A binder for this site on Retinoblastoma-like protein 1, from Methylococcaceae, has to cover a largely helical surface where exposed aromatic rings lie among acidic and basic side chains. The chemical problem is to bury those rings without leaving the neighbouring polar groups short of partners. The structures and binding effects described here are model predictions, and experiments might show something different.

Target sequence: METVGSSAQIIPFPDPKRWSAIAKIYIDYLTLGDPRAAFFYLEYQLTALNLKEVPTVLKREIEREYRKRGFRGPVYFGKPW

Starting nanobody: QVQLVESGGGLVQAGGSLRLSCAASGRTSSILFMGWFRQAQGKEREFVATINVKLGRTYYTNSVKGRFTISRDDATNTVYLQMNSLKPEDTAIYYCAAAVEGYRPSGSGRYPFDYWGQGTQVTVSS

The two are predicted to dock like this:
């Protein structure tokens, strides 16, 4: 990724703490709430970050949080309906 | 702050049509998502249709696909729900909702939407 002084605003992703925070809230919705709410939370975050799809780093953070909480099986990122 | 006002609800025969409107006012430039949710008596509020106002992407719950269409008029900050081929099962209070820039949902509520209208009743008779 090219970066030039103050004239370039190419920052591909937020810092790692932001990804971890998003992942924790997403897993909260997925496991304590409604999976549809989880899906809309991700869509909101992608829209706020001007991203068209869930980046690989965020998928990995979500999967890590899911496992850390003791859940098993695959994490599906598509529409849950 | 955003205010949402629904209109267009009413009583209609099965097979009929209604068009719901949701007029947004206030800090509407901060809106990222708008949508329609419904709550039938004795049931939890459920997602019906949403629109990503930035990308134009739309989503529908399976039971309304092909019958309902969400659309948006940017000039008036108004979102519509065209409801065709209505069924008695569509009877509910319909709520407009919006998610805005800077909203930080807790992960423990219903849906991650900041602002909600007061609702409009749709009743479909057989």
């Amino acid at each position: 990724m090219e970066t030039v002084g103050s004239s370039a605003q190419i920052i591909p992703f937020p810092d790692p703490k932001r990804w971890s925070a998003i992942a924790k809230i997403y897993i909260d919705y997925l496991t304590l709430g409604d999976p549809r709410a989880a899906f809309f939370y991700l869509e909101y975050q992608l829209t706020a970050l001007n991203l068209k799809e869930v980046p690989t780093v965020l998928k990995r953070e979500i999967e890590r949080e899911y496992r850390k909480r003791g859940f098993r099986g695959p994490v599906y990122f598509g529409k849950p309906w | 702050q955003v205010q949402l006002v629904e209109s267009g609800g009413g009583l209609v025969q099965a097979g009929g049509s209604l068009r719901l409107s949701c007029a947004a006012s206030g800090r509407t430039s901060s809106i990222l998502f708008m949508g329609w949710f419904r709550q039938a008596q004795g049931k939890e509020r459920e997602f019906v249709a949403t629109i990503n106002v930035k990308l134009g992407r739309t989503y529908y719950t399976n039971s309304v696909k092909g019958r309902f269409t969400i659309s948006r008029d940017d000039a008036t900050n108004t979102v519509y729900l065209q409801m065709n081929s209505l069924k008695p099962e569509d009877t509910a209070i319909y709520y407009c909702a919006a998610a805005v820039e800077g909203y930080r949902p807790s992960g423990s509520g219903r849906y991650p939407f900041d602002y909600w209208g007061q609702g409009t009743q749709v009743t479909v008779s057989s």

Numbering runs sequentially along each chain, without an antibody scheme. At the start, the binder's CDR3 lay against the target's Tyr29, Phe40, Tyr41 and Tyr44, while CDR2 engaged the target's Glu43 and Thr47. Each mutant was made from the best design so far and compared with it.

The first mutant put proline in place of the binder's Phe33 and leucine in place of Pro112, and predicted binding was much weaker. Phe33 had rested against the target's Glu43, and Pro112 among the target's Tyr29, Ala37, Phe40 and Tyr41. The mutant could not be placed reliably, so its contacts were unknown. Either a constrained CDR1 backbone or the loss of a compact ring in CDR3 could have been responsible.

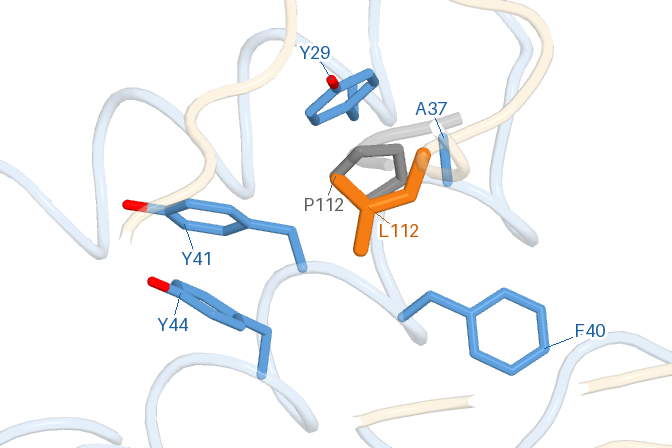
Leucine in place of Pro112 near the target's Tyr29, Ala37, Phe40, Tyr41 and Tyr44, with the old side chain gray, the new one orange and target residues blue. Here and below, any dashes link polar atoms that lie close in one sampled model; a bond that most other predictions lack is treated as absent in the text.

Alanine in place of the binder's Gly107, with arginine in place of Pro112, was strongly disfavored by the calculation. Gly107 had only grazed the target's Ile25, Asp28 and Tyr29. No dependable binding mode emerged, and the likelier cause was the long, charged arginine at a position surrounded by aromatic rings.

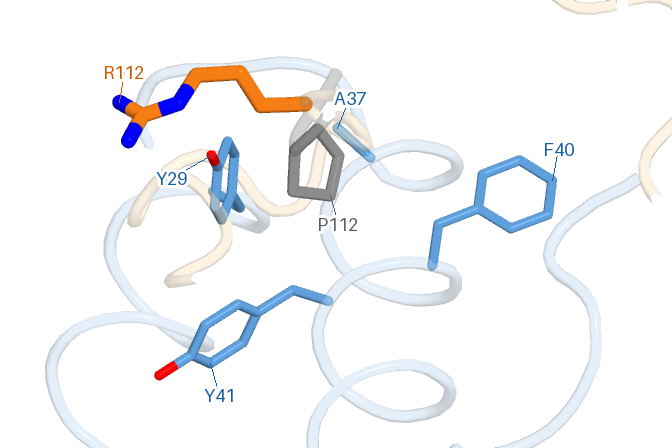
Arginine in place of Pro112, overlaid on the earlier design's pose, with the target's Tyr29, Ala37, Phe40 and Tyr41.

Glycine in place of the binder's Arg110 and leucine in place of Tyr111 were together predicted to be highly deleterious. Arg110 had made little contact, but Tyr111 had hydrogen-bonded to the target's Asp34 and Arg36 and lain against Arg36, Ala37 and Phe40. Leucine offers neither the hydroxyl nor the flat face, and glycine may have loosened the loop, though the docking was too uncertain to tell.

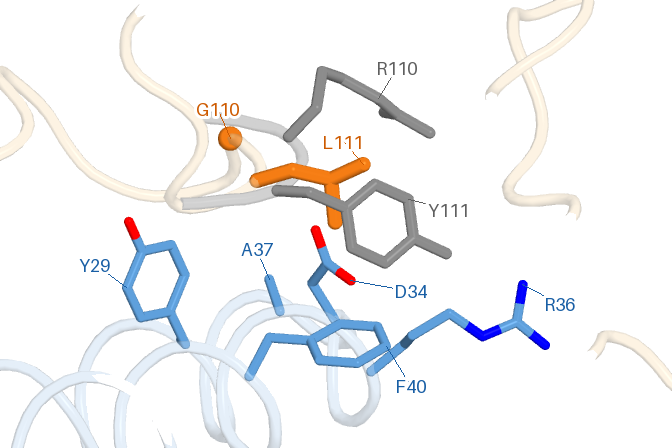
Leucine in place of Tyr111 and glycine in place of Arg110, beside the target's Tyr29, Asp34, Arg36, Ala37 and Phe40.

With proline in place of the binder's Tyr103 and glycine in place of Pro105, predicted binding was far weaker. The backbone of Tyr103 had hydrogen-bonded to the target's Tyr44, and Pro105 had touched the target's Tyr29 and Tyr41. Stiffening one position while freeing another may have reshaped CDR3, and the resulting orientation was unresolved.

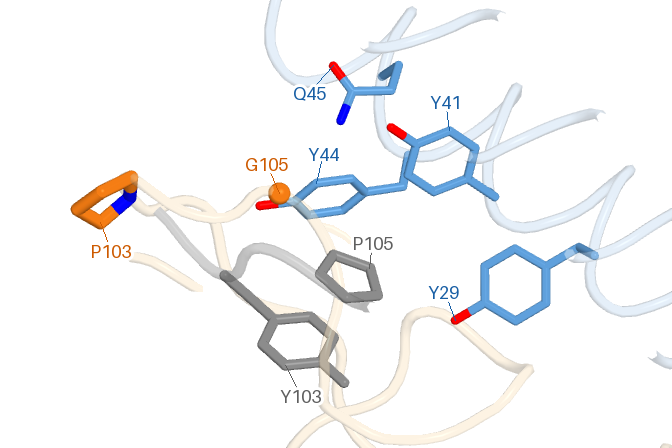
Glycine in place of Pro105 and proline in place of Tyr103, superposed on the earlier pose, with the target's Tyr29, Tyr41, Tyr44 and Gln45.

The calculation heavily disfavored serine in place of the binder's Lys54 combined with threonine in place of Tyr111. Lys54 had leaned on the target's Thr47, and Tyr111 had spanned the patch from the target's Asp34 to Phe40. Both substitutions shortened a contacting side chain, but without a credible complex their effects could not be separated.

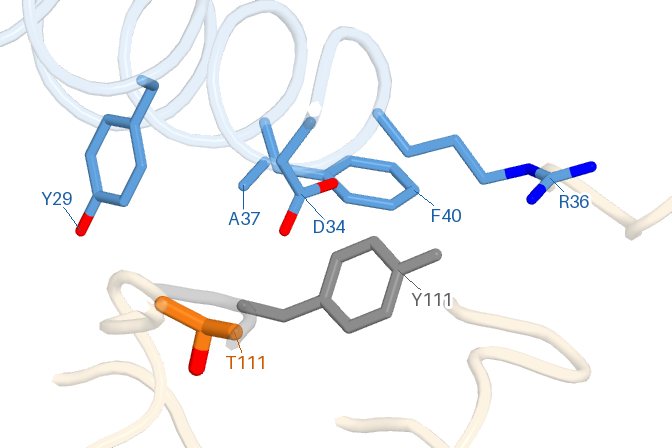
Threonine in place of Tyr111, with the target's Tyr29, Asp34, Arg36, Ala37 and Phe40.

Phenylalanine in place of the binder's Tyr111, again with glycine in place of Arg110, also gave much weaker predicted binding. The ring survived, but the hydroxyl that had reached the target's Asp34 and Arg36 did not, and the placement remained uncertain. A ring alone was evidently insufficient in this pairing, although the glycine could have been the cause here and in the leucine mutant.

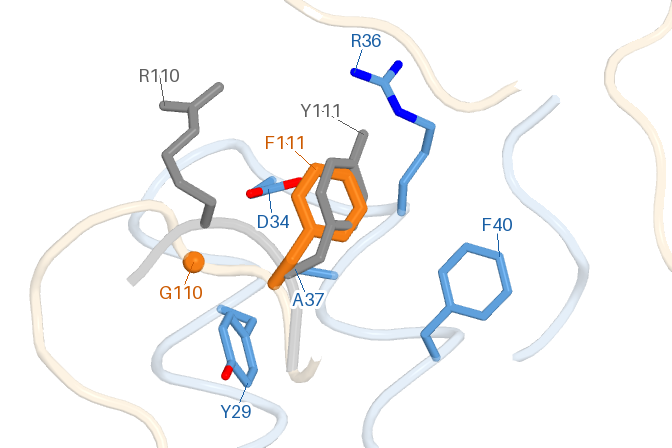
Phenylalanine in place of Tyr111 and glycine in place of Arg110, near the target's Tyr29, Asp34, Arg36, Ala37 and Phe40.

Isoleucine in place of the binder's Pro112, with aspartate in place of Phe113, was predicted to be severely deleterious. Phe113 had only brushed the target's Phe40, but aspartate would bring a charge to the edge of that aromatic cluster. Like the other mutants lacking Pro112, this one found no convincing pose, which suggested a need for the proline without isolating it. The starting design remained the best so far.

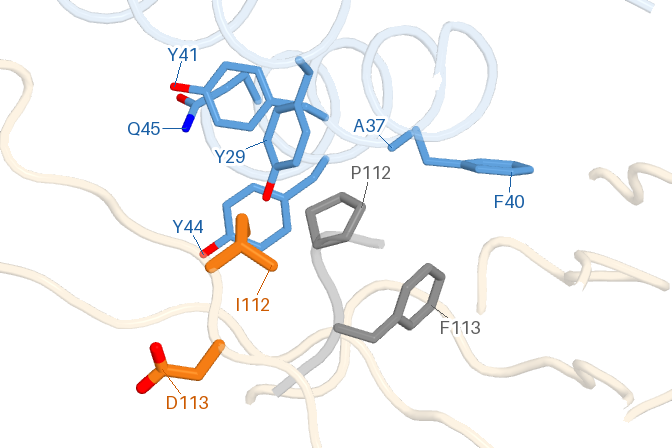
Isoleucine in place of Pro112 and aspartate in place of Phe113, laid over the earlier pose, with the target's Tyr29, Ala37, Phe40, Tyr41, Tyr44 and Gln45.

With glycine in place of the binder's Phe33 and leucine in place of Gly107, predicted binding was much stronger. Gly33 gave up the contact with the target's Glu43 and just skimmed Tyr44, while Leu107 packed against the target's Tyr29. The binder's Phe113 also settled onto the target's Tyr44. Meanwhile, the binder's Tyr59 lost its hold on the target's Glu43, and its Val100 lost a backbone hydrogen bond to the target's Tyr44. Removing bulk from CDR1 may have let the surfaces fit more closely, or the added hydrophobic contact may have mattered more. Both substitutions were carried forward.

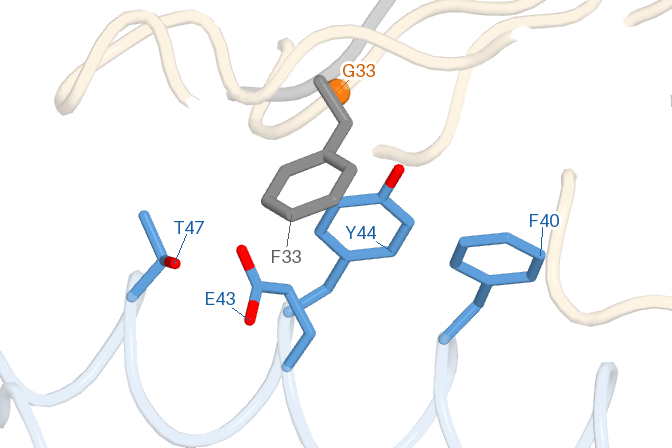
Glycine in place of Phe33, with the target's Phe40, Glu43, Tyr44 and Thr47.

Arginine in place of the binder's Ser108 and isoleucine in place of Arg110 were predicted to be neutral, and were not kept. Ser108 had made no steady contact and Arg110 only light ones, and both replacements stayed peripheral, near the target's Tyr29. The binder's Tyr59 regained packing with the target's Glu43, while its Tyr111 lost the hydrogen bond to the target's Asp34, perhaps an even trade.

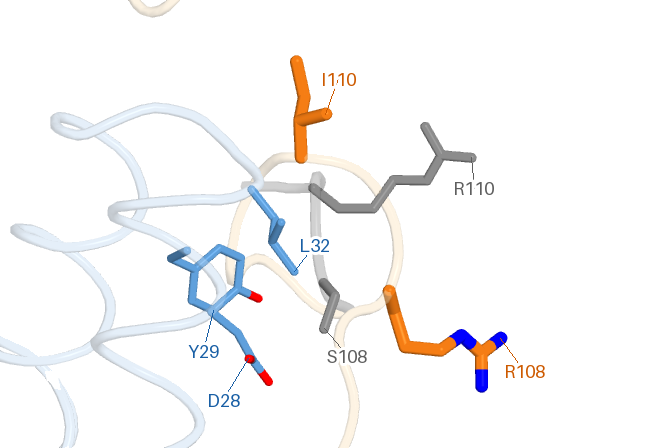
Isoleucine in place of Arg110 and arginine in place of Ser108, near the target's Asp28, Tyr29 and Leu32.

Isoleucine in place of the binder's Leu32, with glycine in place of Tyr111, left predicted binding about the same. Ile32 covered the target's Tyr44, Thr47 and Ala48 as leucine had. Gly111 surrendered the tyrosine's side-chain contacts but made a backbone hydrogen bond to the target's Tyr29. The binder's Tyr59 recovered its hydrogen bond to the target's Glu43, and its Pro112 exchanged the target's Tyr29 for Tyr44. These adjustments may have compensated, and in this background the ring at 111 was dispensable. Neither substitution was retained.

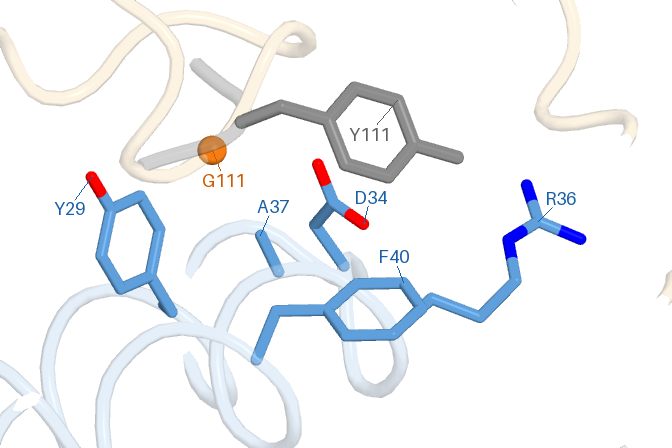
Glycine in place of Tyr111, beside the target's Tyr29, Asp34, Arg36, Ala37 and Phe40.

The calculation plainly favored phenylalanine in place of the binder's Pro105 together with tryptophan in place of Tyr111. Pro105 had by then been only grazing the target's Ile25, whereas Phe105 reached the target's Ala21. Trp111 traded the hydrogen bond to the target's Asp34 for packing across Asp34, Arg36, Ala37 and Phe40, a shallow patch plausibly suited to a broad indole. The binder's Tyr59 regained its packing and hydrogen bond with the target's Glu43, and the framework's Thr61 hydrogen-bonded to the target's Arg36. This became the best design so far.

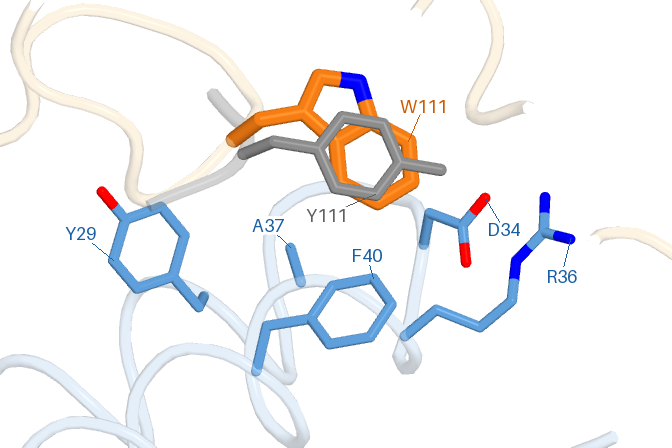
Tryptophan in place of Tyr111, with the target's Tyr29, Asp34, Arg36, Ala37 and Phe40.

Tyrosine in place of the binder's Gly33 and valine in place of Lys54 made predicted binding far weaker. Val54 still touched the target's Thr47, and Tyr33 even added a hydrogen bond to the target's Glu43 and packing on Glu43 and Tyr44. However, the binder's Phe113 came off the target's Tyr44, and its Arg110 off the target's Leu32. Phe113 had gained that contact when the ring at 33 was removed, so a ring there probably crowded the interface, although valine may have contributed.

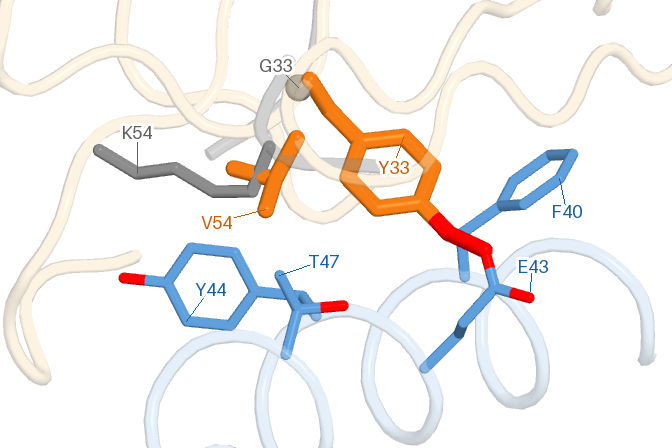
Tyrosine in place of Gly33 and valine in place of Lys54, with the target's Phe40, Glu43, Tyr44 and Thr47.

The calculation was essentially indifferent to glycine in place of the binder's Tyr103 with tyrosine in place of Phe113. Contact between position 103 and the target's Arg18 disappeared, while Tyr113 kept the packing on the target's Tyr44 and added a hydrogen bond to it. The binder's Phe105 moved from the target's Ala21 to Tyr41, and the backbone of its Ser106 bonded to the target's Tyr29. The loop seemed to have rearranged without net benefit.

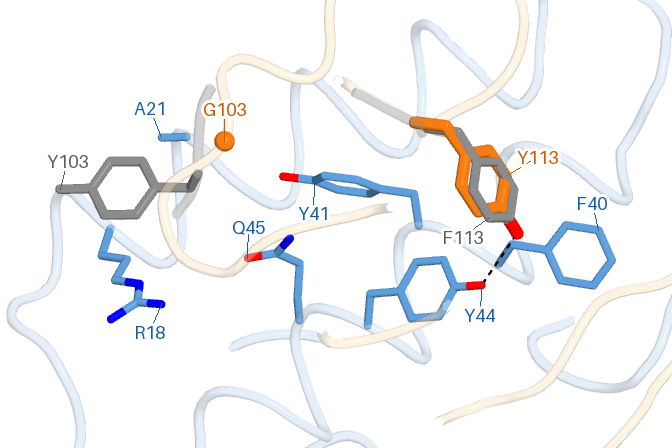
Tyrosine in place of Phe113 and glycine in place of Tyr103, with the target's Arg18, Ala21, Phe40, Tyr41, Tyr44 and Gln45.

Valine in place of the binder's Tyr103, with the same tyrosine in place of Phe113, was likewise predicted to be neutral. Val103 touched the target's Arg18, Ala21 and Ile22, and Tyr113 again hydrogen-bonded to the target's Tyr44. The binder's Phe105 left the target's Ala21 and took over Asp28 and Tyr29 from the binder's Leu107. Since valine and glycine fared alike, the side chain at 103 appeared to matter little. Neither mutant was carried forward.

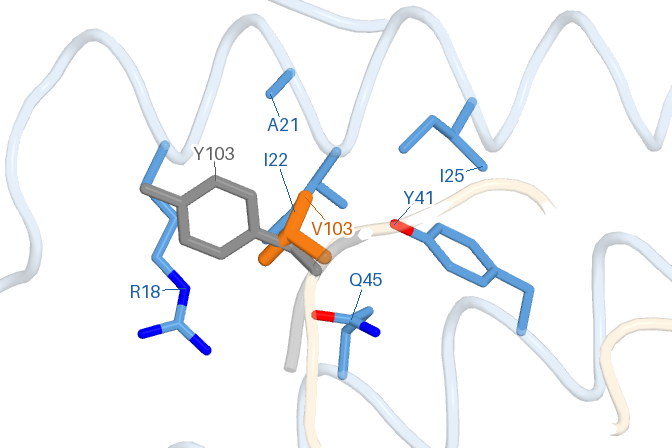
Valine in place of Tyr103, near the target's Arg18, Ala21, Ile22, Ile25, Tyr41 and Gln45.

Predicted binding fell sharply with methionine in place of both the binder's Tyr59 and its Glu101. Position 101 stayed marginal, near the target's Ala48. Met59 still met the target's Phe39, Phe40 and Trp81 and added Pro80, but lost Lys79 and both the packing and hydrogen bond with Glu43. The backbone bond from the binder's Tyr60 to the target's Trp81 also went. The likelier cause was therefore position 59, where tyrosine could serve aromatic and acidic neighbours at once.

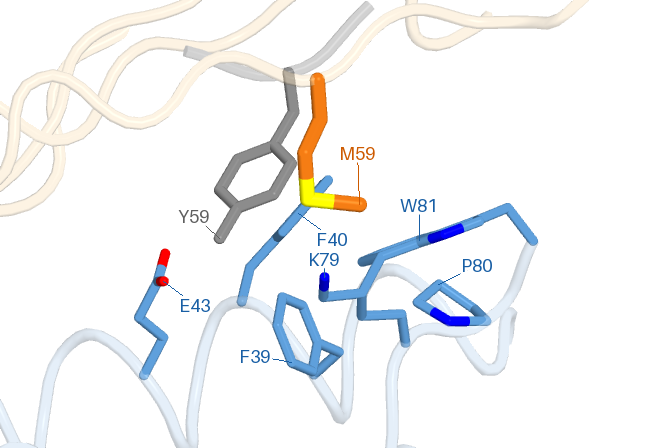
Methionine in place of Tyr59, with the target's Phe39, Phe40, Glu43, Lys79, Pro80 and Trp81.

Leucine in place of the binder's Val53, with proline back in place of Phe105, hardly changed predicted binding and was not adopted. Neither residue at 53 made steady contact. Proline gave up the target's Ala21 and only skimmed Ile25, while the binder's Arg104 gained the target's Tyr41 and its Thr61 lost the bond to the target's Arg36. Tolerance of this reversal suggested that Trp111 had supplied more of the earlier gain than Phe105.

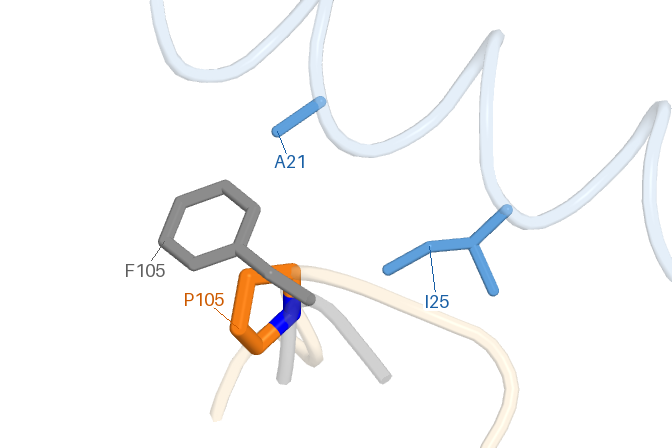
Proline in place of Phe105, with the target's Ala21 and Ile25.

The best design overall carried Gly33, Phe105, Leu107 and Trp111. Its interface was modelled with confidence, and its predicted binding was much stronger than the starting design's.

Final sequence: QVQLVESGGGLVQAGGSLRLSCAASGRTSSILGMGWFRQAQGKEREFVATINVKLGRTYYTNSVKGRFTISRDDATNTVYLQMNSLKPEDTAIYYCAAAVEGYRFSLSGRWPFDYWGQGTQVTVSS

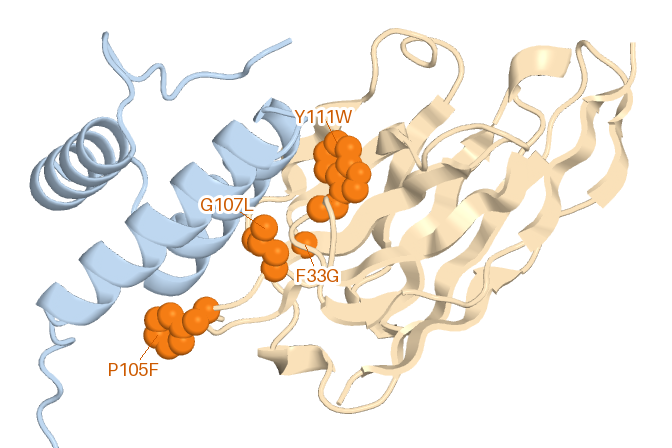
The whole final complex, with the target pale blue, the binder pale orange and the side chains that differ from the start as orange spheres.

The predictions favor a binder that covers the target's Tyr29, Phe40, Tyr41 and Tyr44 with well-fitted nonpolar groups: a compact proline at 112, an aromatic ring at 113, leucine at 107 and an aliphatic side chain at 32, with glycine at 33 leaving room. Tryptophan at 111 is favored over the target's Asp34 to Phe40 patch, though that position's importance depended on the background. Tyrosine at 59 links the target's Phe39, Phe40 and Trp81 to Glu43, which also pairs with the binder's Asn52 and Arg57, positions that were never varied. Binder positions 53, 103, 105, 108 and 110 appear more permissive in the improved designs, though proline at 103 and glycine at 105 or 110 occurred only in strongly disfavored mutants. Because substitutions came in pairs, individual assignments remain inferences, but the calculations argue against a bulky ring at 33, replacing Pro112 or Tyr59, and pushing charge into the aromatic cluster.